Shaping a nanobody against the protease Prp

Prp is a bacterial cysteine protease that processes a ribosomal protein. This example comes from the Terrabacteria group. The modelled binding site spans several strands, nearby loops and part of a helix, mixing hydrophobic and charged side chains.

Target sequence: MTKAVFRKKEGLYINFEVNGHASYADSGNDIVCAGISTAVIMSINLLDKLIPDLFEVIQDDAVGYICLKNIEYSKMSTYDISIVTKIIDNLIETLESIQANYQNHLKVKIEN

Starting nanobody: QVQLQESGGGLVQPGGSLRLSCAASGSISSFVRLGWYRQDPGKGRELVALILGDDFIYYAGSVKGRFTISRDNAKNTVYLEMSSLKPEDTAVYYCNAARLVGRRPLQEFWGQGTQVTVSS

Co-folded model of the target and the binder:
Amino acid sequence: MTKAVFRKKEGLYINFEVNGHASYADSGNDIVCAGISTAVIMSINLLDKLIPDLFEVIQDDAVGYICLKNIEYSKMSTYDISIVTKIIDNLIETLESIQANYQNHLKVKIEN
Amino acid sequence: QVQLQESGGGLVQPGGSLRLSCAASGSISSFVRLGWYRQDPGKGRELVALILGDDFIYYAGSVKGRFTISRDNAKNTVYLEMSSLKPEDTAVYYCNAARLVGRRPLQEFWGQGTQVTVSS
Repeated sequence: MTKAVFRKKEGLYINFEVNGHASYADSGNDIVCAGISTAVIMSINLLDKLIPDLFEVIQDDAVGYICLKNIEYSKMSTYDISIVTKIIDNLIETLESIQANYQNHLKVKIEN
Repeated sequence: QVQLQESGGGLVQPGGSLRLSCAASGSISSFVRLGWYRQDPGKGRELVALILGDDFIYYAGSVKGRFTISRDNAKNTVYLEMSSLKPEDTAVYYCNAARLVGRRPLQEFWGQGTQVTVSS
């Protein structure tokens, strides 16, 4: 079971955390884990292109853990903030689509 | 620069308990990865337990339910509480701590290790 938790305060994403994606066994479960990992990594890579060095990533592939935190909103324009929001919204929507088809493999939660 | 010093190792009988401590020479509150590894002679280091970010804790399957990792930021110390020790837990135990800046490579620190021997 992979868990993805997104934390939001006053319309801004504070952090998100994805864990448990390295615990899958063989068979079709590898495809779901790969899809989750790809969506998360692509979103982080896009954030790195747009706001390099304005957030932190904690990643340990051996334990199936990735966390993005400490987004430096005070150093960003309103335009940059809107793009960051869209990137994270798109990640959430992608993961929710995976969850809808694989409810035993992924849970997505948004906390305020 | 931060230095890590382990203590609390020693000789213990099977089924016994030990508490390892890892004292840091500076603040550990900024570290995003705190952990314990162990190593037999001639082998690579094996992950035992990790604290990642604020609250995510991972245990290797071989120690889950028997070991507990924790930290005390006020004392700049990481702990490993070991119970129900087995001969296969015999190893040198190393403390590890790491920082991140953005997505850049970690500043990573290792202790010198402390020997744990489980033998009757």

Every structure and outcome here is a prediction, with no measured affinity behind it. Numbering runs sequentially along each chain, not by an antibody scheme. All substitutions are in the nanobody, and each mutant is built from and compared with the working design, the best so far.

Problem: The binder's Leu52, in CDR2, touches target Asp60 and Tyr65. Its Arg103, in CDR3, lies against target Ile44, Asp48 and Val57 and hydrogen-bonds to Asn45. What does Leu52→His + Arg103→Tyr do?

Solution: The mutant ranks worse, and the model cannot place it reliably. Either substitution could be responsible.

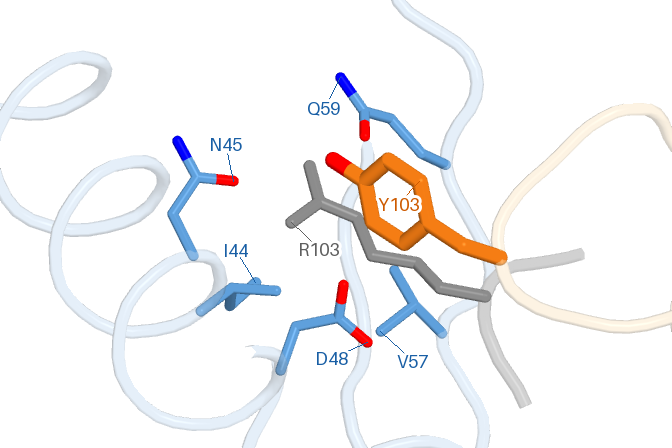
Arg103→Tyr is overlaid on the earlier pose near target Ile44, Asn45, Asp48 and Val57, with the old side chain gray, the new one orange and target residues blue. In every panel, a dashed line is a polar contact in that particular model; the text goes by what most predictions agree on, which may be fewer bonds.

Problem: Tyr58 in CDR2 rests on the target's Val63. How does Tyr58→Lys fare?

Solution: It comes out behind in the prediction, with no dependable binding geometry. A charged lysine probably suits the hydrophobic valine less than a ring does.

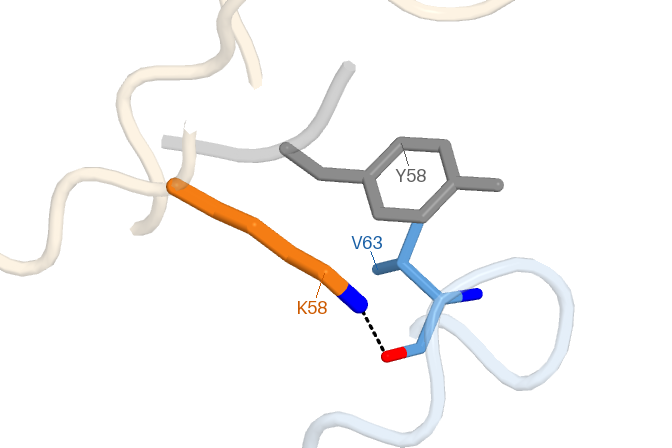
Tyr58→Lys is shown beside target Val63.

Problem: Gly53 in CDR2 only grazes target Ile58 and Tyr65. What happens with Gly53→Leu?

Solution: This is predicted to be deleterious, and its contacts are uncertain. A branched, purely hydrophobic side chain may be a poor match here.

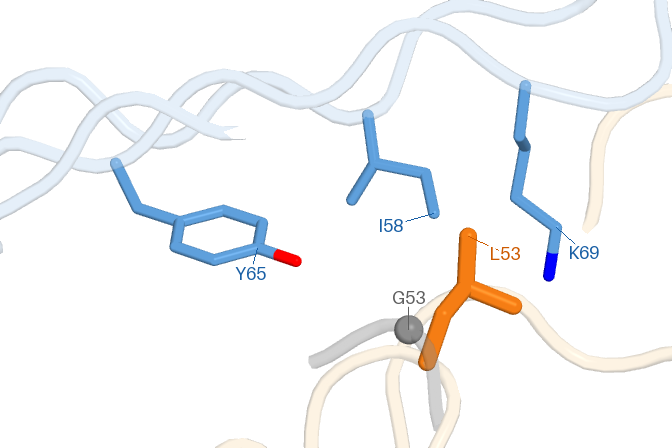
Gly53→Leu is overlaid on the earlier pose near target Ile58, Tyr65 and Lys69.

Problem: What about Gly53→Asn, at that same position beside target Ile58 and Tyr65?

Solution: It ranks better and becomes the working design. Asn53 sits against target Ile58, Tyr65 and Lys69, hydrogen-bonding to the latter two. These amide contacts apparently outweigh a lost salt bridge between binder Asp54 and target Lys69.

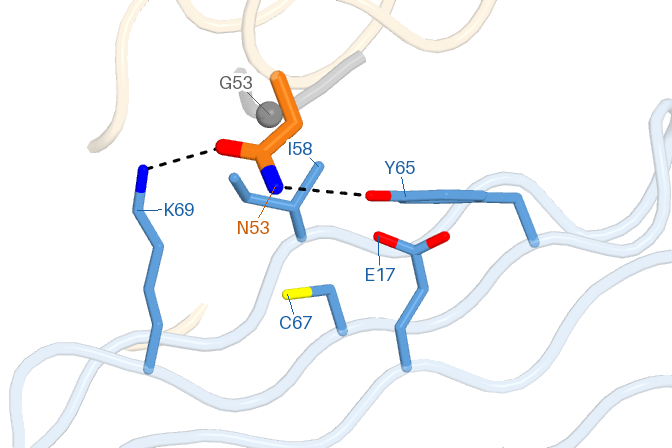
Gly53→Asn is shown with target Glu17, Ile58, Tyr65, Cys67 and Lys69.

Problem: Leu100 in CDR3, initially against target Val57, now touches target Glu56. What follows from Leu100→Glu?

Solution: The mutant is far less likely to bind, by the model, and has no reliable placement. Repulsion between neighbouring carboxylates is a plausible cause.

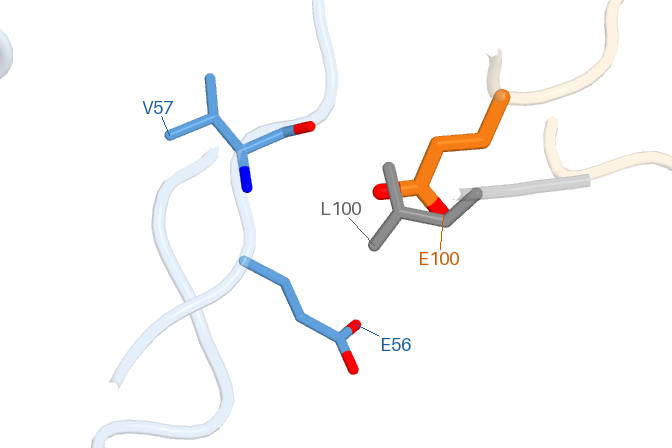
Leu100→Glu appears beside target Glu56 and Val57.

Problem: Arg33 in CDR1 forms a salt bridge with target Asp60. In CDR2, Asp54 has no steady partner, while Phe56 touches target Asn19 and Tyr65. Binder Arg103 now meets target Asn45, Phe55 and Val57 and pairs with Asp48. How does Arg33→Lys + Asp54→Glu + Phe56→Tyr + Arg103→Gly compare?

Solution: It comes out ahead in the prediction, and all four substitutions carry forward. Lys33 and Tyr56 keep their predecessors' contacts, and Glu54 remains unengaged. Gly103 makes a backbone-to-backbone hydrogen bond with target Val57, while binder Arg104 takes over the Asp48 salt bridge and also touches Val57. Binder Leu50 loses its packing against target Val63. The CDR3 rearrangement may explain the gain, but no single substitution can be credited.

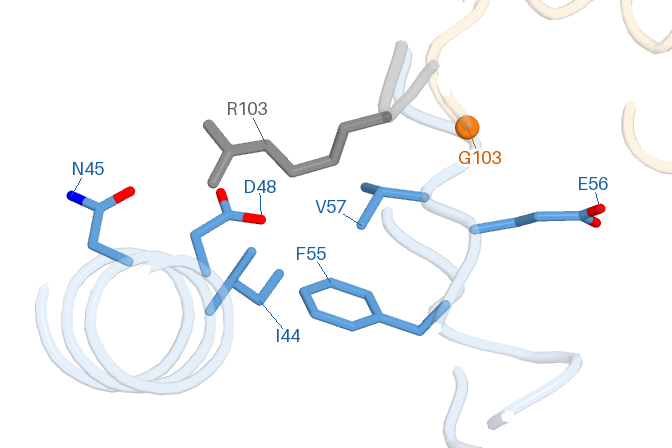
Arg103→Gly is shown with target Asn45, Asp48, Phe55 and Val57.

Problem: The binder's Tyr56 lies against target Asn19 and Tyr65. What does Tyr56→Met do?

Solution: It is far inferior by the score. Met56 retains only the Tyr65 contact, although binder Tyr58 now touches and hydrogen-bonds to Asn19, and binder Leu50 regains target Val63. A flat ring probably covers this patch better than a flexible chain.

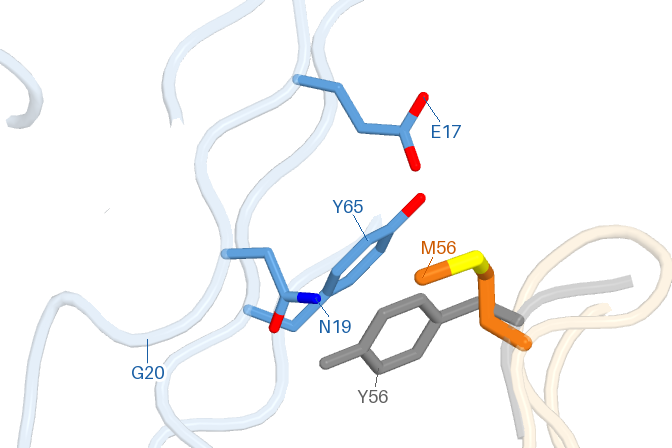
Tyr56→Met appears with target Glu17, Asn19, Gly20 and Tyr65.

Problem: Binder Val32, in CDR1, touches target Ile58. Binder Leu52, Leu100 and Gly103 meet the target's Asp60 and Tyr65 pair, Glu56 and Val57 backbone, respectively. What comes of Val32→Lys + Leu52→Ile + Leu100→Met + Gly103→Ala?

Solution: The combination ranks far worse and yields no trustworthy complex. A charge beside hydrophobic Ile58 is one suspect, but the effects cannot be separated.

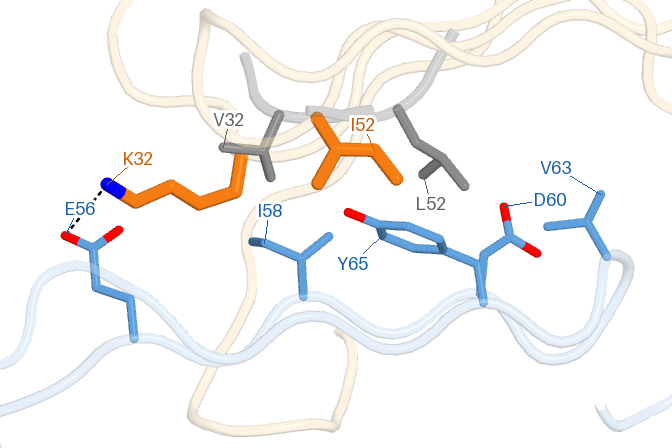
Leu52→Ile and Val32→Lys are shown with target Ile58, Asp60, Val63 and Tyr65.

Problem: Binder Tyr58 still rests on target Val63. How does Tyr58→Ile perform?

Solution: It comes out far behind in the prediction, its placement unresolved. Since lysine also loses here, the ring's shape and reach may matter more than hydrophobicity alone.

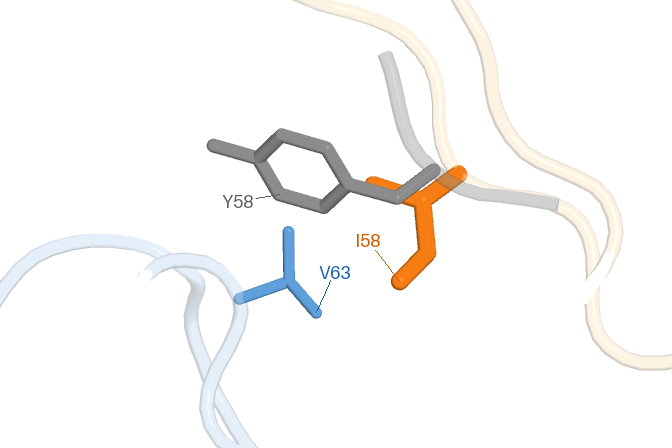
Tyr58→Ile is drawn next to target Val63.

Problem: Binder Lys33 pairs with target Asp60, and binder Leu52 touches Asp60 and Tyr65. In CDR3, Gly102 brushes target Asp53, while Arg104 engages target Asp48 and Val57. What about Lys33→Tyr + Leu52→Phe + Gly102→Lys + Arg104→Tyr?

Solution: The set is predicted to be strongly deleterious, leaving no clear binding arrangement. Removing the positive partners of both salt bridges probably contributes, though neither loss is tested alone.

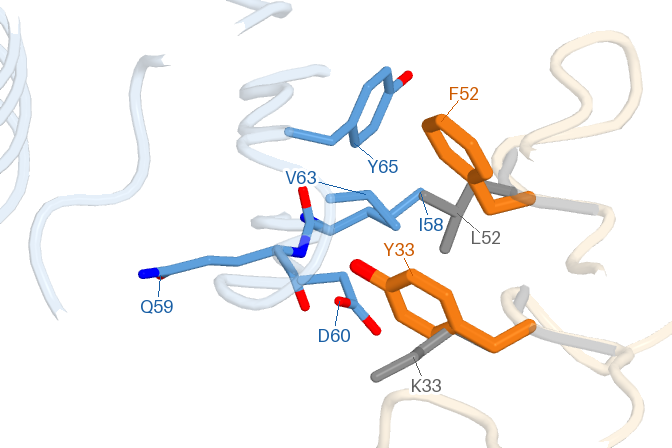
Leu52→Phe and Lys33→Tyr are overlaid on the earlier pose near target Gln59, Asp60 and Tyr65.

Problem: With binder Leu52 against target Asp60 and Tyr65, what does Leu52→Tyr do by itself?

Solution: It ranks far worse. Tyr52 touches target Ile58, Asp60, Val63 and Tyr65 and hydrogen-bonds to Asp60, while binder Tyr56 gains a hydrogen bond to the Val63 backbone. However, the binder loses Lys33's salt bridge, Asn53's contact with Ile58 and Gly103's backbone bond. The larger ring seems to win local contacts by displacing more valuable ones.

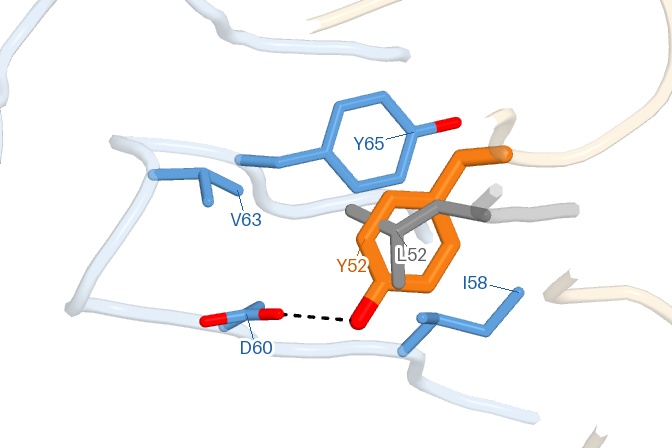
Leu52→Tyr appears among target Ile58, Asp60, Val63 and Tyr65.

Problem: Binder Lys33 pairs with target Asp60, and CDR2's Leu50 skims target Asp60 and Val63. Binder Asn53 meets target Ile58, Tyr65 and Lys69, while binder Tyr56 covers target Asn19 and Tyr65. How does Lys33→His + Leu50→Asn + Asn53→Gln + Tyr56→Ile fare?

Solution: By the model, it is much less likely to bind, and its contacts cannot be trusted. It may disturb a charge pair, hydrogen bonds and aromatic packing together.

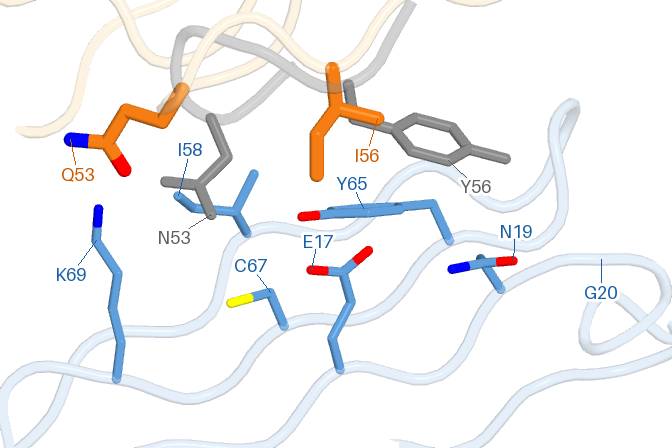
Asn53→Gln and Tyr56→Ile are overlaid on the earlier pose near target Asn19, Ile58, Tyr65 and Lys69.

Problem: Binder Tyr58 touches target Val63, and binder Gly103 bonds to the target's Val57 backbone. What results from Tyr58→Arg + Gly103→Gln?

Solution: The pair is far inferior by the score, with no settled orientation. That fits the other losses on replacing Tyr58, although the glutamine may contribute.

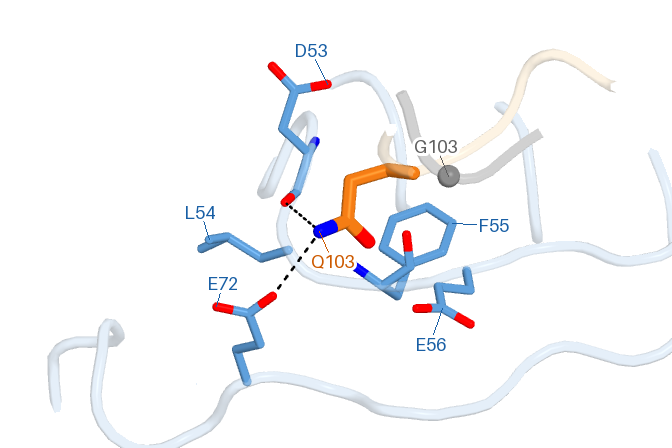
Gly103→Gln is shown with target Asp53, Leu54, Phe55, Glu56 and Glu72.

Problem: How does Leu52→Gly, which removes the side chain touching target Asp60 and Tyr65, compare?

Solution: It falls far behind in the prediction and cannot be positioned with confidence. Glycine probably leaves a gap and loosens CDR2. Together with the tyrosine result, this suggests a need for intermediate size.

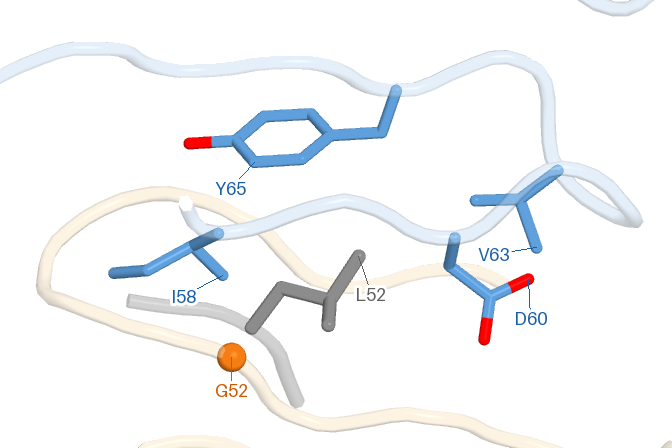
Leu52→Gly is overlaid on the earlier pose near target Ile58, Asp60, Val63 and Tyr65.

Problem: In CDR3, Gly103 bonds to the target's Val57 backbone, and Pro105 lightly contacts target Val57 and Gln59. What does Gly103→Arg + Pro105→Tyr do?

Solution: It is predicted to be roughly neutral, so the working design stays. Arg103 keeps the backbone bond, touches target Asp53 and hydrogen-bonds to that residue's backbone. Tyr105 finds no steady partner, and binder Leu50 regains target Val63. The Val57 bond evidently does not require glycine.

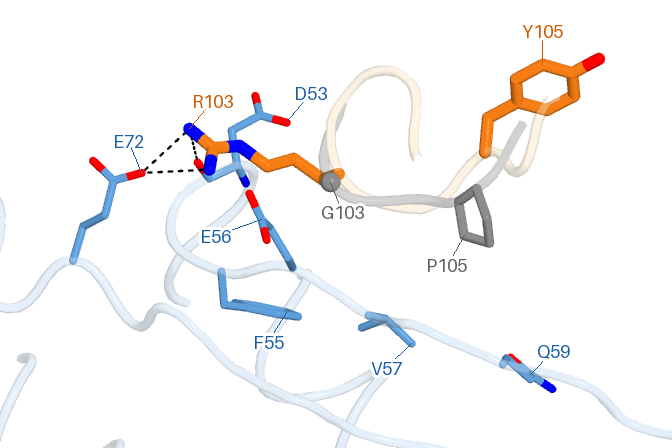
Gly103→Arg and Pro105→Tyr appear with target Asp53, Val57 and Gln59.

Problem: Leu106 and Gln107 in CDR3 make no lasting contact with the target. What happens with Leu106→Glu + Gln107→Glu?

Solution: The mutant is superior by the score, and both substitutions are kept. Neither glutamate steadily touches the target, so the contacts do not explain the gain.

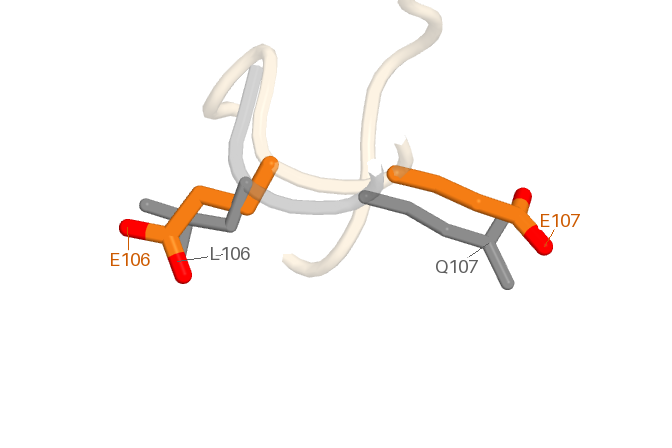
Leu106→Glu and Gln107→Glu are shown with no target residue near enough to draw.

The best design overall carries Arg33→Lys + Gly53→Asn + Asp54→Glu + Phe56→Tyr + Arg103→Gly + Leu106→Glu + Gln107→Glu. It ranks far better than the start, and its interface is predicted with moderate confidence.

Final sequence: QVQLQESGGGLVQPGGSLRLSCAASGSISSFVKLGWYRQDPGKGRELVALILNEDYIYYAGSVKGRFTISRDNAKNTVYLEMSSLKPEDTAVYYCNAARLVGGRPEEEFWGQGTQVTVSS

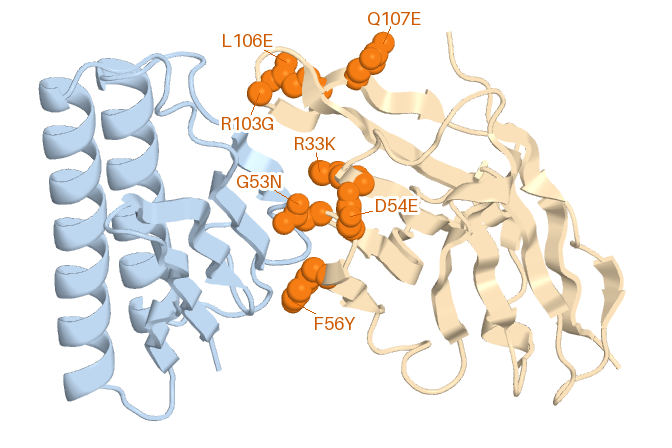
The final complex shows the target in pale blue and the binder in pale orange, with side chains that differ from the start as orange spheres.

The predictions favor a binder whose CDR2 fits closely around the target's Ile58, Val63 and Tyr65. That means a medium-sized hydrophobic leucine at 52, an asparagine at 53 to hydrogen-bond with target Tyr65 and Lys69, and aromatic rings at 56 and 58. The favored design also places positive side chains at 33 and 104, opposite target Asp60 and Asp48, with Lys33 hydrogen-bonding to the target's Gln59 backbone as well. Binder Val32 and Leu100 lie against target Ile58 and Glu56, and the backbone at 103 pairs with target Val57. Glutamates at 106 and 107 are favored together, for unclear reasons.

The predictions argue against tyrosine or glycine at binder position 52, leucine at 53, giving up the ring at 56 or 58, and an acid at 100. They also caution against new contacts that come at the expense of the Asp60 salt bridge and the Val57 backbone bond.